# Shaping a nanobody against a PqqD family protein

The starting design is a 122-residue nanobody (VHH) that sits against the strands and neighbouring helices of its target, a PqqD family protein from Ktedonobacterales. Every structure and effect described here comes from computer prediction, not from measurement.

Target sequence: MLQRNQAVLWRELAGEAVLLDPQAGCSYNLNQVGTFIWKLLDGAHSPQEIATEIAQYYDIGYEQALLDVEKLIANLQQHNLLLAPPV

Starting nanobody: QVQLQESGGGLVQAGGSLRLSCAASGNIFSINRVGWYRQAPGKERELVAGIDGAGTTTYADSVKGRFTISRDNAKNTVYLQMNSLKPEDTAVYYCAVGVPVSDVGLYRISYWGQGTQVTVSS

Modelled complex:
């Protein structure tokens, strides 16, 4: 299961995560929905389970929630914000 | 290439108001997320308010009902109206621009302002 890159420092401020990648020197902000997803990327939730939580919390369709979750995951991986999968 | 300039800080008595401005040297606010952050001495920087390209706003619980973030795209400026100020609002206030990395709420913080001091006396 996907999980946050442990080298990335982060805090939740005003319901929004602020991320710092100290190796790359880059900072990021997630909005409230992105923060909700980020917190569930803990190695214990599948994208489908996260999409279920999002769909219930924000009262949106599951299919749209899954698309949003998968897109955010891909973007986080592209920026090395998730732990790389084992080879 | 984009520069951000904060202004509007100063000394004010408790209960007073200030309006902070963040002006950009380019047309960057129409699609990007702008956040106001503050850092008091000995404390970590915290997000106070944010506004995205669609106009959706977010506020820290400590400032809800007192602070209002707004954007004027024609002037390339974002404002923070701060009412009912308290001594605990004393901090250096920074604006920051997050460039979208994802249309689902991930922004890279690409620009920071230099900060403007707000001091609220009791």
């Amino acid at each position: 299961m996907l999980q946050r890159n442990q080298a990335v420092l982060w805090r939740e401020l005003a319901g929004e995560a602020v991320l710092l990648d100290p190796q790359a020197g880059c900072s990021y902000n997630l909005n409230q929905v992105g923060t909700f997803i980020w917190k569930l990327l803990d190695g214990a939730h599948s994208p489908q389970e996260i999409a279920t939580e999002i769909a219930q919390y924000y009262d949106i369709g599951y299919e749209q929630a899954l698309l949003d979750v998968e897109k955010l995951i891909a973007n986080l991986q592209q920026h090395n914000l998730l732990l790389a999968p084992p080879v | 290439q984009v520069q951000l300039q904060e202004s509007g800080g100063g000394l004010v008595q408790a209960g007073g108001s200030l309006r902070l401005s963040c002006a950009a040297s380019g047309n960057i606010f129409s699609i990007n997320r702008v956040g106001w952050y503050r850092q008091a001495p000995g404390k970590e920087r915290e997000l106070v308010a944010g506004i995205d390209g669609a106009g959706t706003t977010t506020y820290a619980d400590s400032v809800k009902g007192r602070f209002t973030i707004s954007r004027d795209n024609a002037k390339n400026t974002v404002y923070l109206q701060m009412n009912s100020l308290k001594p605990e609002d004393t901090a250096v206030y920074y604006c920051a621009v997050g460039v979208p990395v994802s249309d689902v709420g991930l922004y890279r913080i690409s620009y920071w302002g230099q900060g403007t001091q707000v001091t609220v006396s009791s």

Numbering runs sequentially along each chain, not by an antibody scheme. The binder's CDR3 loop makes backbone hydrogen bonds to target S27, N29 and N31 and lays side chains against the helices. Binder R33 and T58 meet target E16, while framework E44 pairs with target R11. Each mutant is made from, and compared with, the best design so far, called the incumbent.

## 1. R33->L

Problem: Binder R33, in CDR1, forms a salt bridge with target E16 and a hydrogen bond to target N29. I need a binder at least as good as the incumbent. Does R33->L clear that bar?

Solution: No, it is predicted to fall short. No reliable binding arrangement emerges, probably because leucine can supply neither polar interaction.

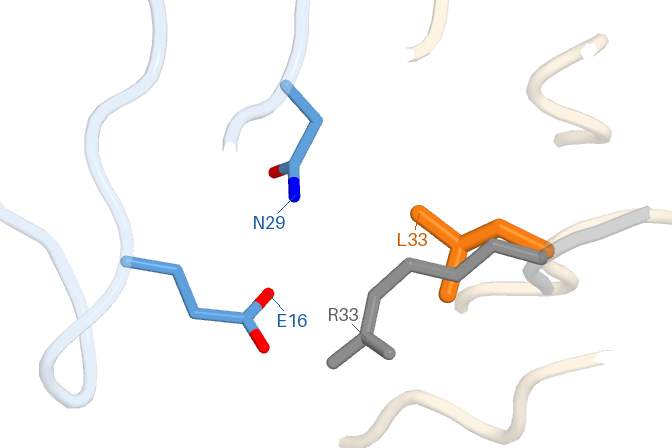
R33->L near target E16 and N29, with the old side chain gray, the new one orange and target residues blue. In every panel, a dashed line is a polar contact in that particular model; only those that persist from model to model count as bonds in the text.

## 2. G105->S

Problem: Binder G105, in CDR3, makes a backbone hydrogen bond with target N31. Is binding preserved after G105->S?

Solution: No, predicted binding is reduced, and the complex becomes uncertain. The loop may need glycine's small size or unusual backbone freedom here.

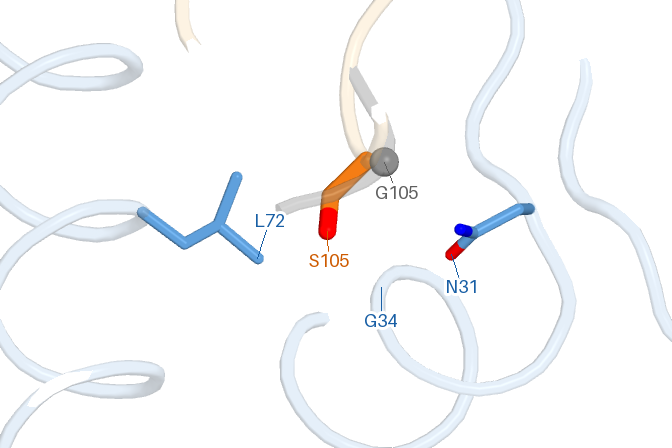
G105->S near target N31, G34 and L72.

## 3. D103->E

Problem: Binder D103, in CDR3, forms a salt bridge with target K71. Does D103->E weaken binding?

Solution: No, predicted binding looks unaffected, and the incumbent stays. Glutamate keeps the salt bridge, although binder L106 loses contact with target L72. The flexible lysine seems to accommodate either acid.

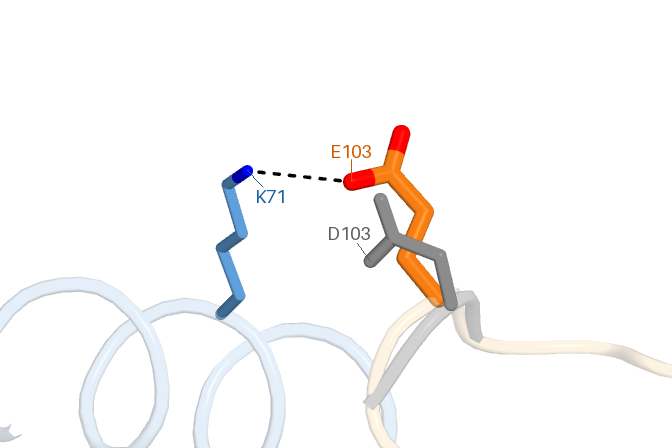
D103->E beside target K71.

## 4. L106->Y

Problem: Binder L106, in CDR3, nestles among target Y28, L30, L72, N75, L76 and L81. Is binding lower or higher after L106->Y?

Solution: Lower, by prediction, with no dependable placement of the binder. This largely hydrophobic pocket probably cannot fit a bulky ring with a polar tip.

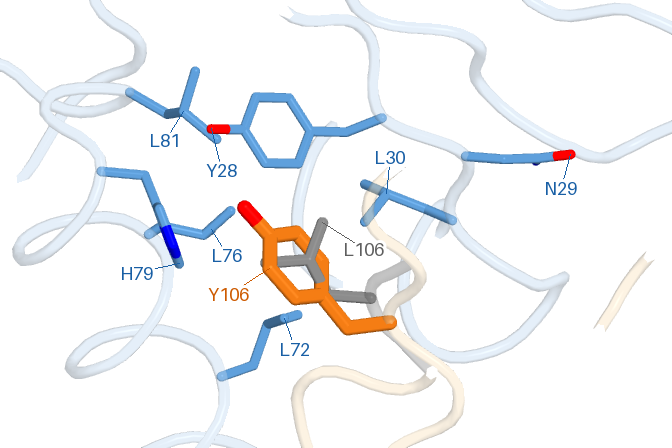
L106->Y among target Y28, L30, L72, L76 and L81.

## 5. G105->N and L106->N

Problem: Binder G105 bonds to the backbone of target N31, and binder L106 fills the pocket. Does a mutant with G105->N and L106->N at least match the incumbent?

Solution: No, it is expected to fall short, and its docking is unresolved. Asparagine could restrict the loop at 105 or be too polar at 106; the two effects cannot be separated.

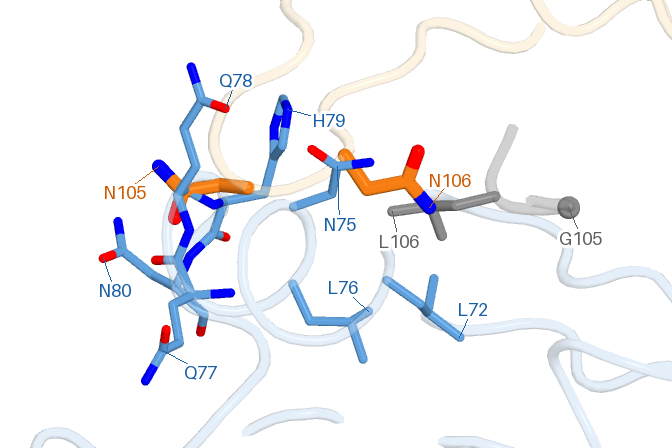
G105->N and L106->N laid onto the earlier design's pose, near target L72, N75, L76 and H79.

## 6. T58->S

Problem: Binder T58, in CDR2, rests against target E16 and hydrogen-bonds to it. Does binding survive T58->S?

Solution: Yes, it is essentially preserved in the prediction, and the incumbent stays. Serine only grazes target A14 and E16, suggesting that threonine's contacts contribute little.

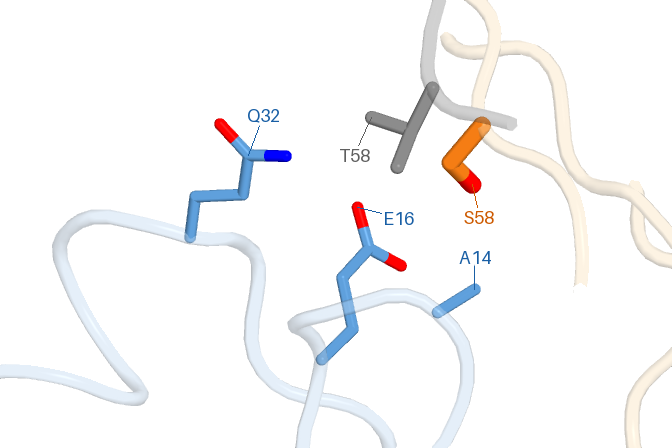
T58->S near target A14, E16 and Q32.

## 7. Y59->S

Problem: Binder Y59, in CDR2, only brushes target A14. Does Y59->S weaken binding?

Solution: No, modelled binding is about the same, so the mutation is not kept. Serine makes the same faint contact, and the ring appears dispensable for this interface.

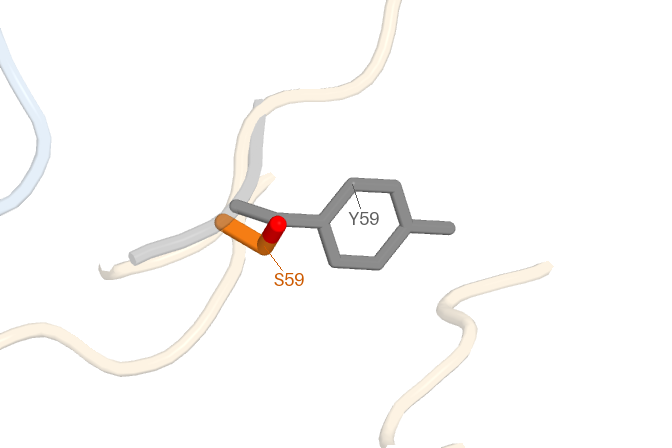
Y59->S, with no target residue close enough to be drawn.

## 8. R108->P

Problem: Binder R108, in CDR3, lies against target Y28. Does binding fall or rise with R108->P?

Solution: It is predicted to fall, leaving no trustworthy complex. Proline removes the long side chain and may distort the backbone between two residues that bond to the target strand.

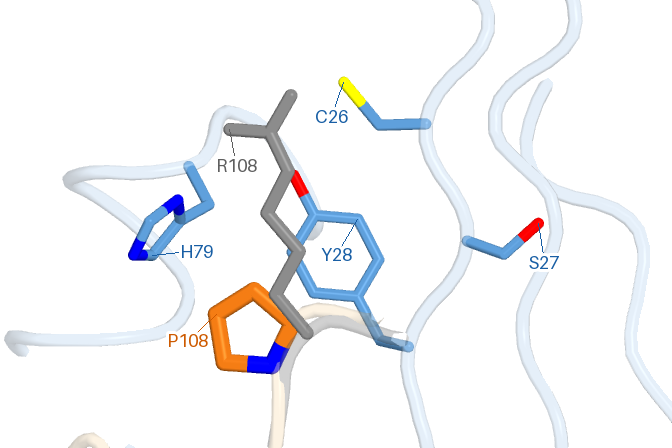
R108->P near target C26, S27, Y28 and H79.

## 9. R33->Q and L106->I

Problem: Binder R33 engages target E16 and N29, while binder L106 occupies the hydrophobic pocket. Does combining R33->Q and L106->I give a design at least as good as the incumbent?

Solution: No, the prediction puts it behind, without a clear binding mode. Both changes look mild, but glutamine lacks the charge and isoleucine branches closer to the backbone. Either could be responsible.

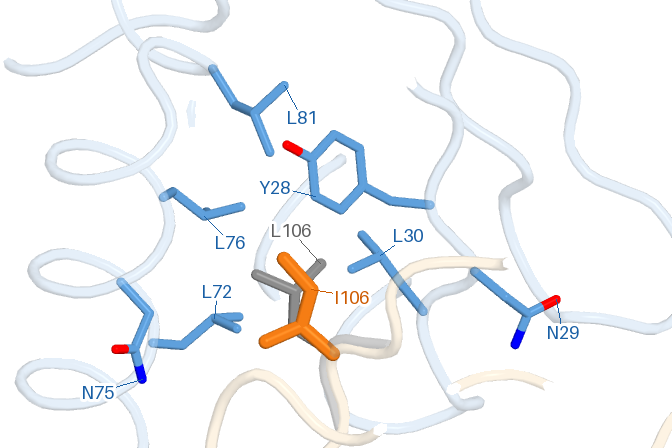
L106->I among target Y28, L30, L72, N75, L76 and L81.

## 10. V104->L

Problem: Binder V104, in CDR3, touches D68, K71 and L72 on a target helix. Is binding preserved after V104->L?

Solution: No, computed binding is reduced, and the binder's position becomes doubtful. There may be too little room against the helix for a longer side chain.

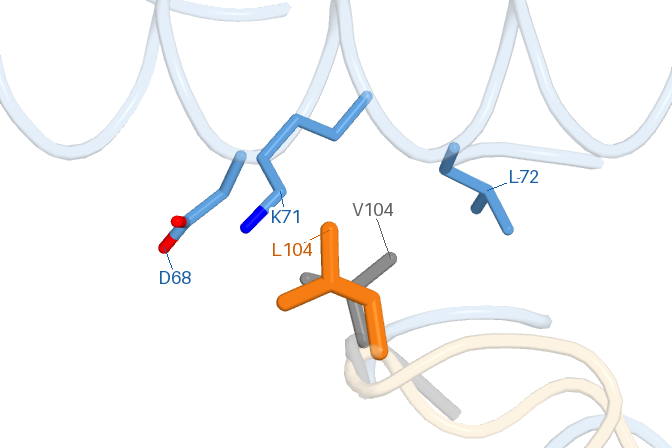
V104->L beside target D68, K71 and L72.

## 11. I109->T

Problem: Binder I109, in CDR3, bonds to the backbone of target S27 and lies across target S27, Y28 and N29. Does I109->T weaken binding?

Solution: Yes, it is predicted to, and no convincing complex forms. Smaller and more polar, threonine probably covers the strand less well.

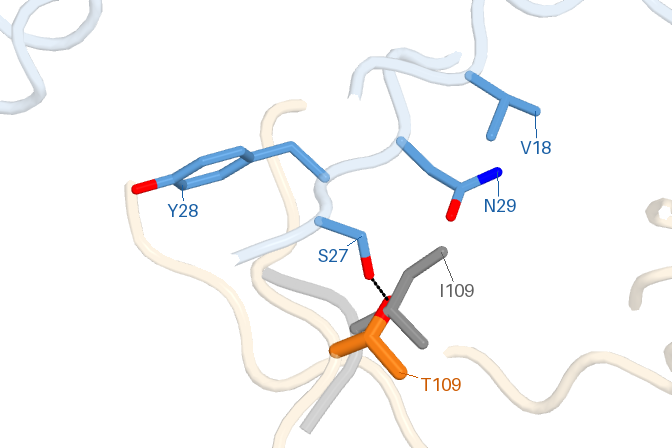
I109->T near target V18, S27, Y28 and N29.

## 12. R33->P

Problem: Binder R33 reaches target E16 and N29 with its charged tip. Is binding lower or higher after R33->P?

Solution: Lower in the model, which cannot place the binder with confidence. Proline, like leucine, offers no partner for the glutamate, and it may also strain CDR1.

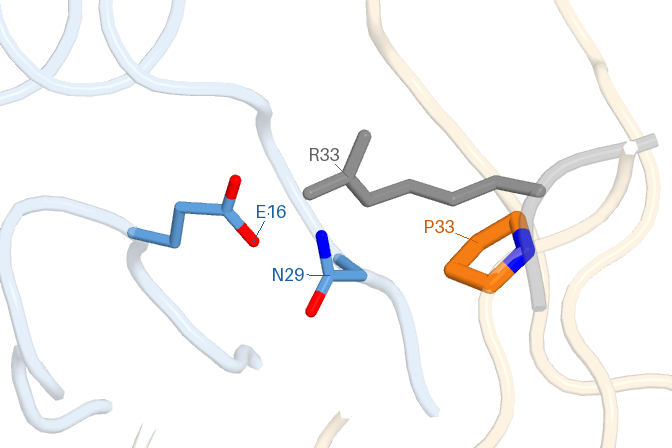
R33->P near target E16 and N29.

## 13. T58->R and I109->M

Problem: Binder T58 contacts target E16, and binder I109 covers target S27, Y28 and N29. Does a mutant with T58->R and I109->M clear the bar set by the incumbent?

Solution: Yes, it is predicted to surpass it by a wide margin, and it becomes the incumbent. Binder R58 forms a salt bridge with target E16 and a hydrogen bond to target N29. Binder M109 keeps the backbone bond, but its packing is confined to target S27.

The wider interface shifts too. Binder E44 trades its salt bridge with target R11 for contact with target L20, binder R45 hydrogen-bonds to target S27, and binder L47 meets target V18. Binder R33 lets go of target N29, and binder L106 of target L72. A second arginine at the glutamate plausibly helps, but neither mutation is tested alone.

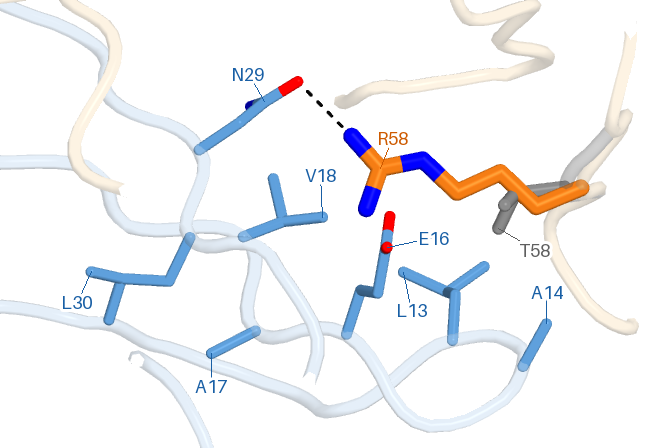
T58->R near target E16, V18 and N29, with the old binder laid onto the new pose.

## 14. R33->D and Y107->K

Problem: Binder R33 pairs with target E16. Binder Y107, in CDR3, bonds to the backbone of target N29 and rests against that residue. Is binding preserved with R33->D and Y107->K?

Solution: No, predicted binding drops sharply, with no reliable arrangement. Aspartate would be expected to repel the glutamate, and lysine lacks tyrosine's flat packing surface. Their shares of the loss are unknown.

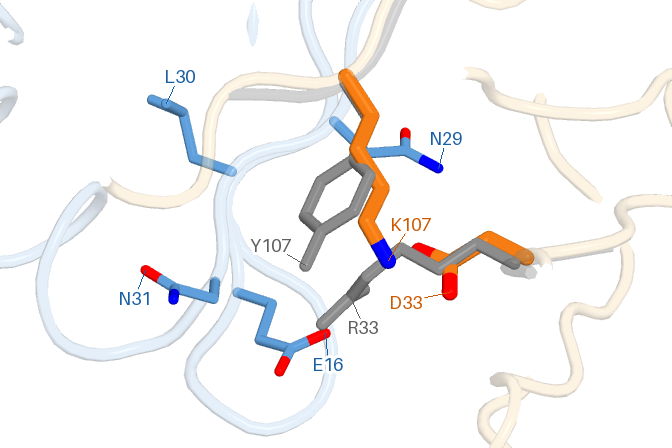
R33->D and Y107->K near target E16, N29, L30 and N31.

## 15. R108->K

Problem: Binder R108 leans on target Y28. Does R108->K weaken binding?

Solution: No, it strengthens predicted binding, and this mutant becomes the incumbent. Lysine keeps the contact with target Y28 and adds one with target C26. Its slimmer tip may fit better while retaining the charge.

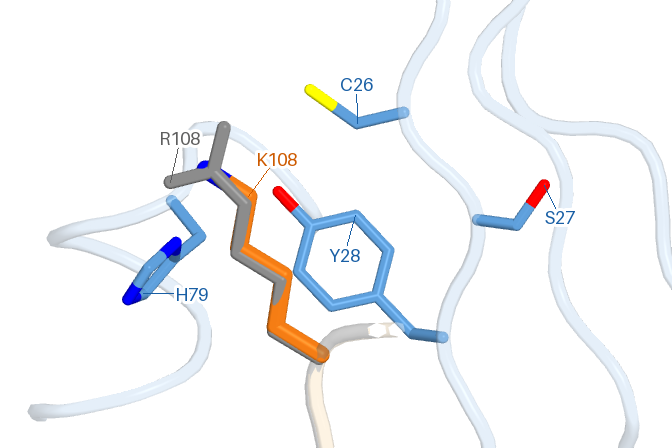
R108->K near target C26, S27, Y28 and H79.

## 16. V104->A

Problem: In the incumbent, binder V104 touches target K71 and L72. Is binding lower or higher after V104->A?

Solution: Higher, by prediction, so A104 is carried forward. Alanine touches the same two residues, so the contacts alone do not explain the gain. Together with the leucine result, it suggests that space here is tight.

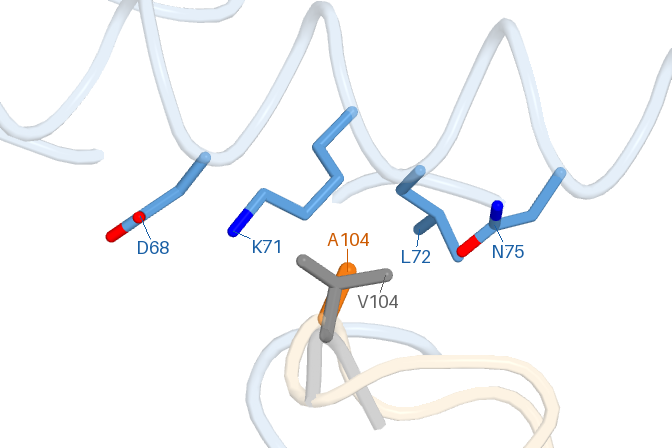
V104->A near target D68, K71, L72 and N75.

## 17. Y107->Q

Problem: Binder Y107 meets target N29 through both a backbone bond and packing. Is the Y107->Q mutant at least as good as the incumbent?

Solution: No, it is predicted to fall far short. Glutamine retains the backbone bond but loses the packing, which suggests that the aromatic ring itself matters.

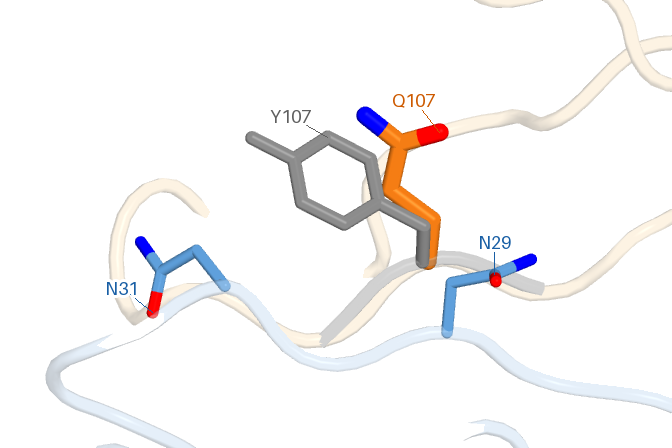
Y107->Q near target N29 and N31.

## 18. R58->T and L106->E

Problem: Binder R58 engages target E16 and N29, and binder L106 sits among target Y28, L30, N75, L76 and L81. Does binding hold up under R58->T and L106->E?

Solution: No, modelled binding is greatly reduced, and the docking is uncertain. Threonine cannot form the salt bridge, and burying glutamate among leucines is likely costly. The pair does not reveal which matters more.

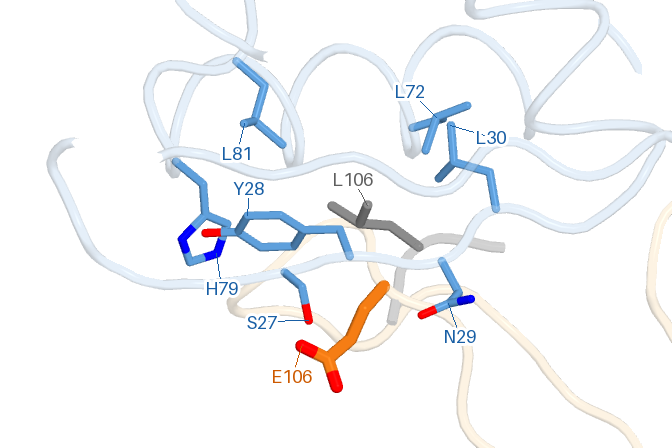
L106->E among target Y28, L30, L72 and L81.

## 19. R58->S and S102->K

Problem: Binder R58 bonds to target E16 and N29, while binder S102, in CDR3, hydrogen-bonds to target N75. Do R58->S and S102->K weaken binding?

Solution: Yes, greatly in the prediction, and no credible complex remains. Serine is comparable to threonine at 58 but cannot replace arginine's charge or reach. Lysine at 102 may also crowd the helix, so the cause is not isolated.

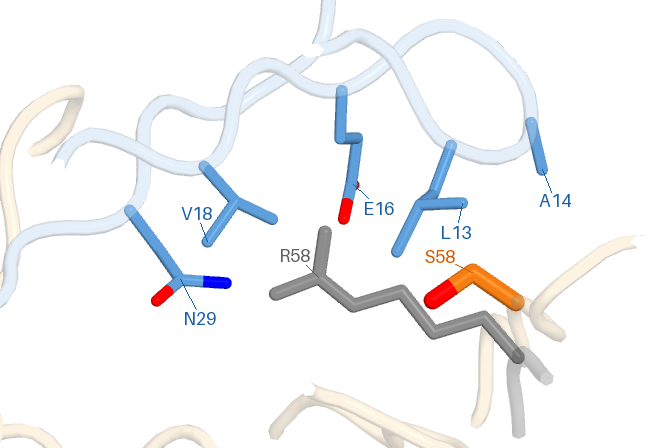
R58->S near target L13, A14, E16, V18 and N29.

## The resulting design

The best design carries T58->R, V104->A, R108->K and I109->M. Its predicted binding is far better than that of the start, and its interface is modelled with confidence.

Final nanobody: QVQLQESGGGLVQAGGSLRLSCAASGNIFSINRVGWYRQAPGKERELVAGIDGAGTTRYADSVKGRFTISRDNAKNTVYLQMNSLKPEDTAVYYCAVGVPVSDAGLYKMSYWGQGTQVTVSS

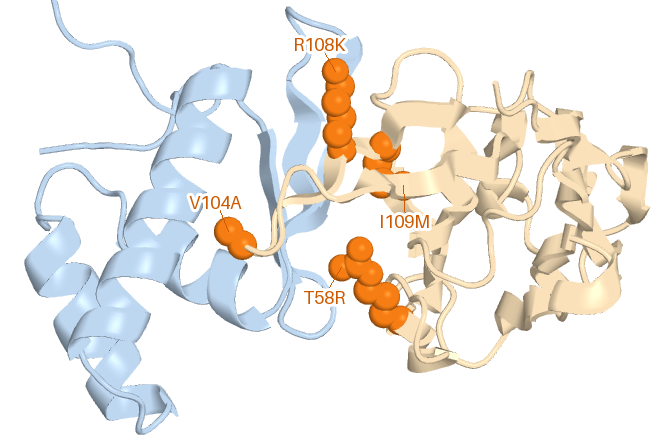
The whole final complex, with the target pale blue, the binder pale orange and side chains that differ from the start as orange spheres.

## What this target wants

The predictions favor a CDR3 that follows the target strand, with binder positions 105, 107 and 109 making backbone bonds to target N31, N29 and S27. They favor glycine at 105, leucine in the pocket at 106 and tyrosine at 107. Lysine at 108 and alanine at 104 each improve predicted binding individually. Position 109 appears to suit a sizeable hydrophobic side chain.

Around this core, the predictions favor arginines at binder 33 and 58 facing target E16, though R58 is only ever introduced alongside M109. Either acid at binder 103 can pair with target K71, and binder 59 tolerates serine. The framework adds support, with binder Y37 bonding to target N29, and binder E44, L47 and W112 resting on the target strands.

The changes to avoid, by these predictions, are removing the positive charge at 33, adding bulk at 104 or 105, placing proline at 108, trading the ring at 107 for a flexible polar chain, and putting a large or polar residue at 106.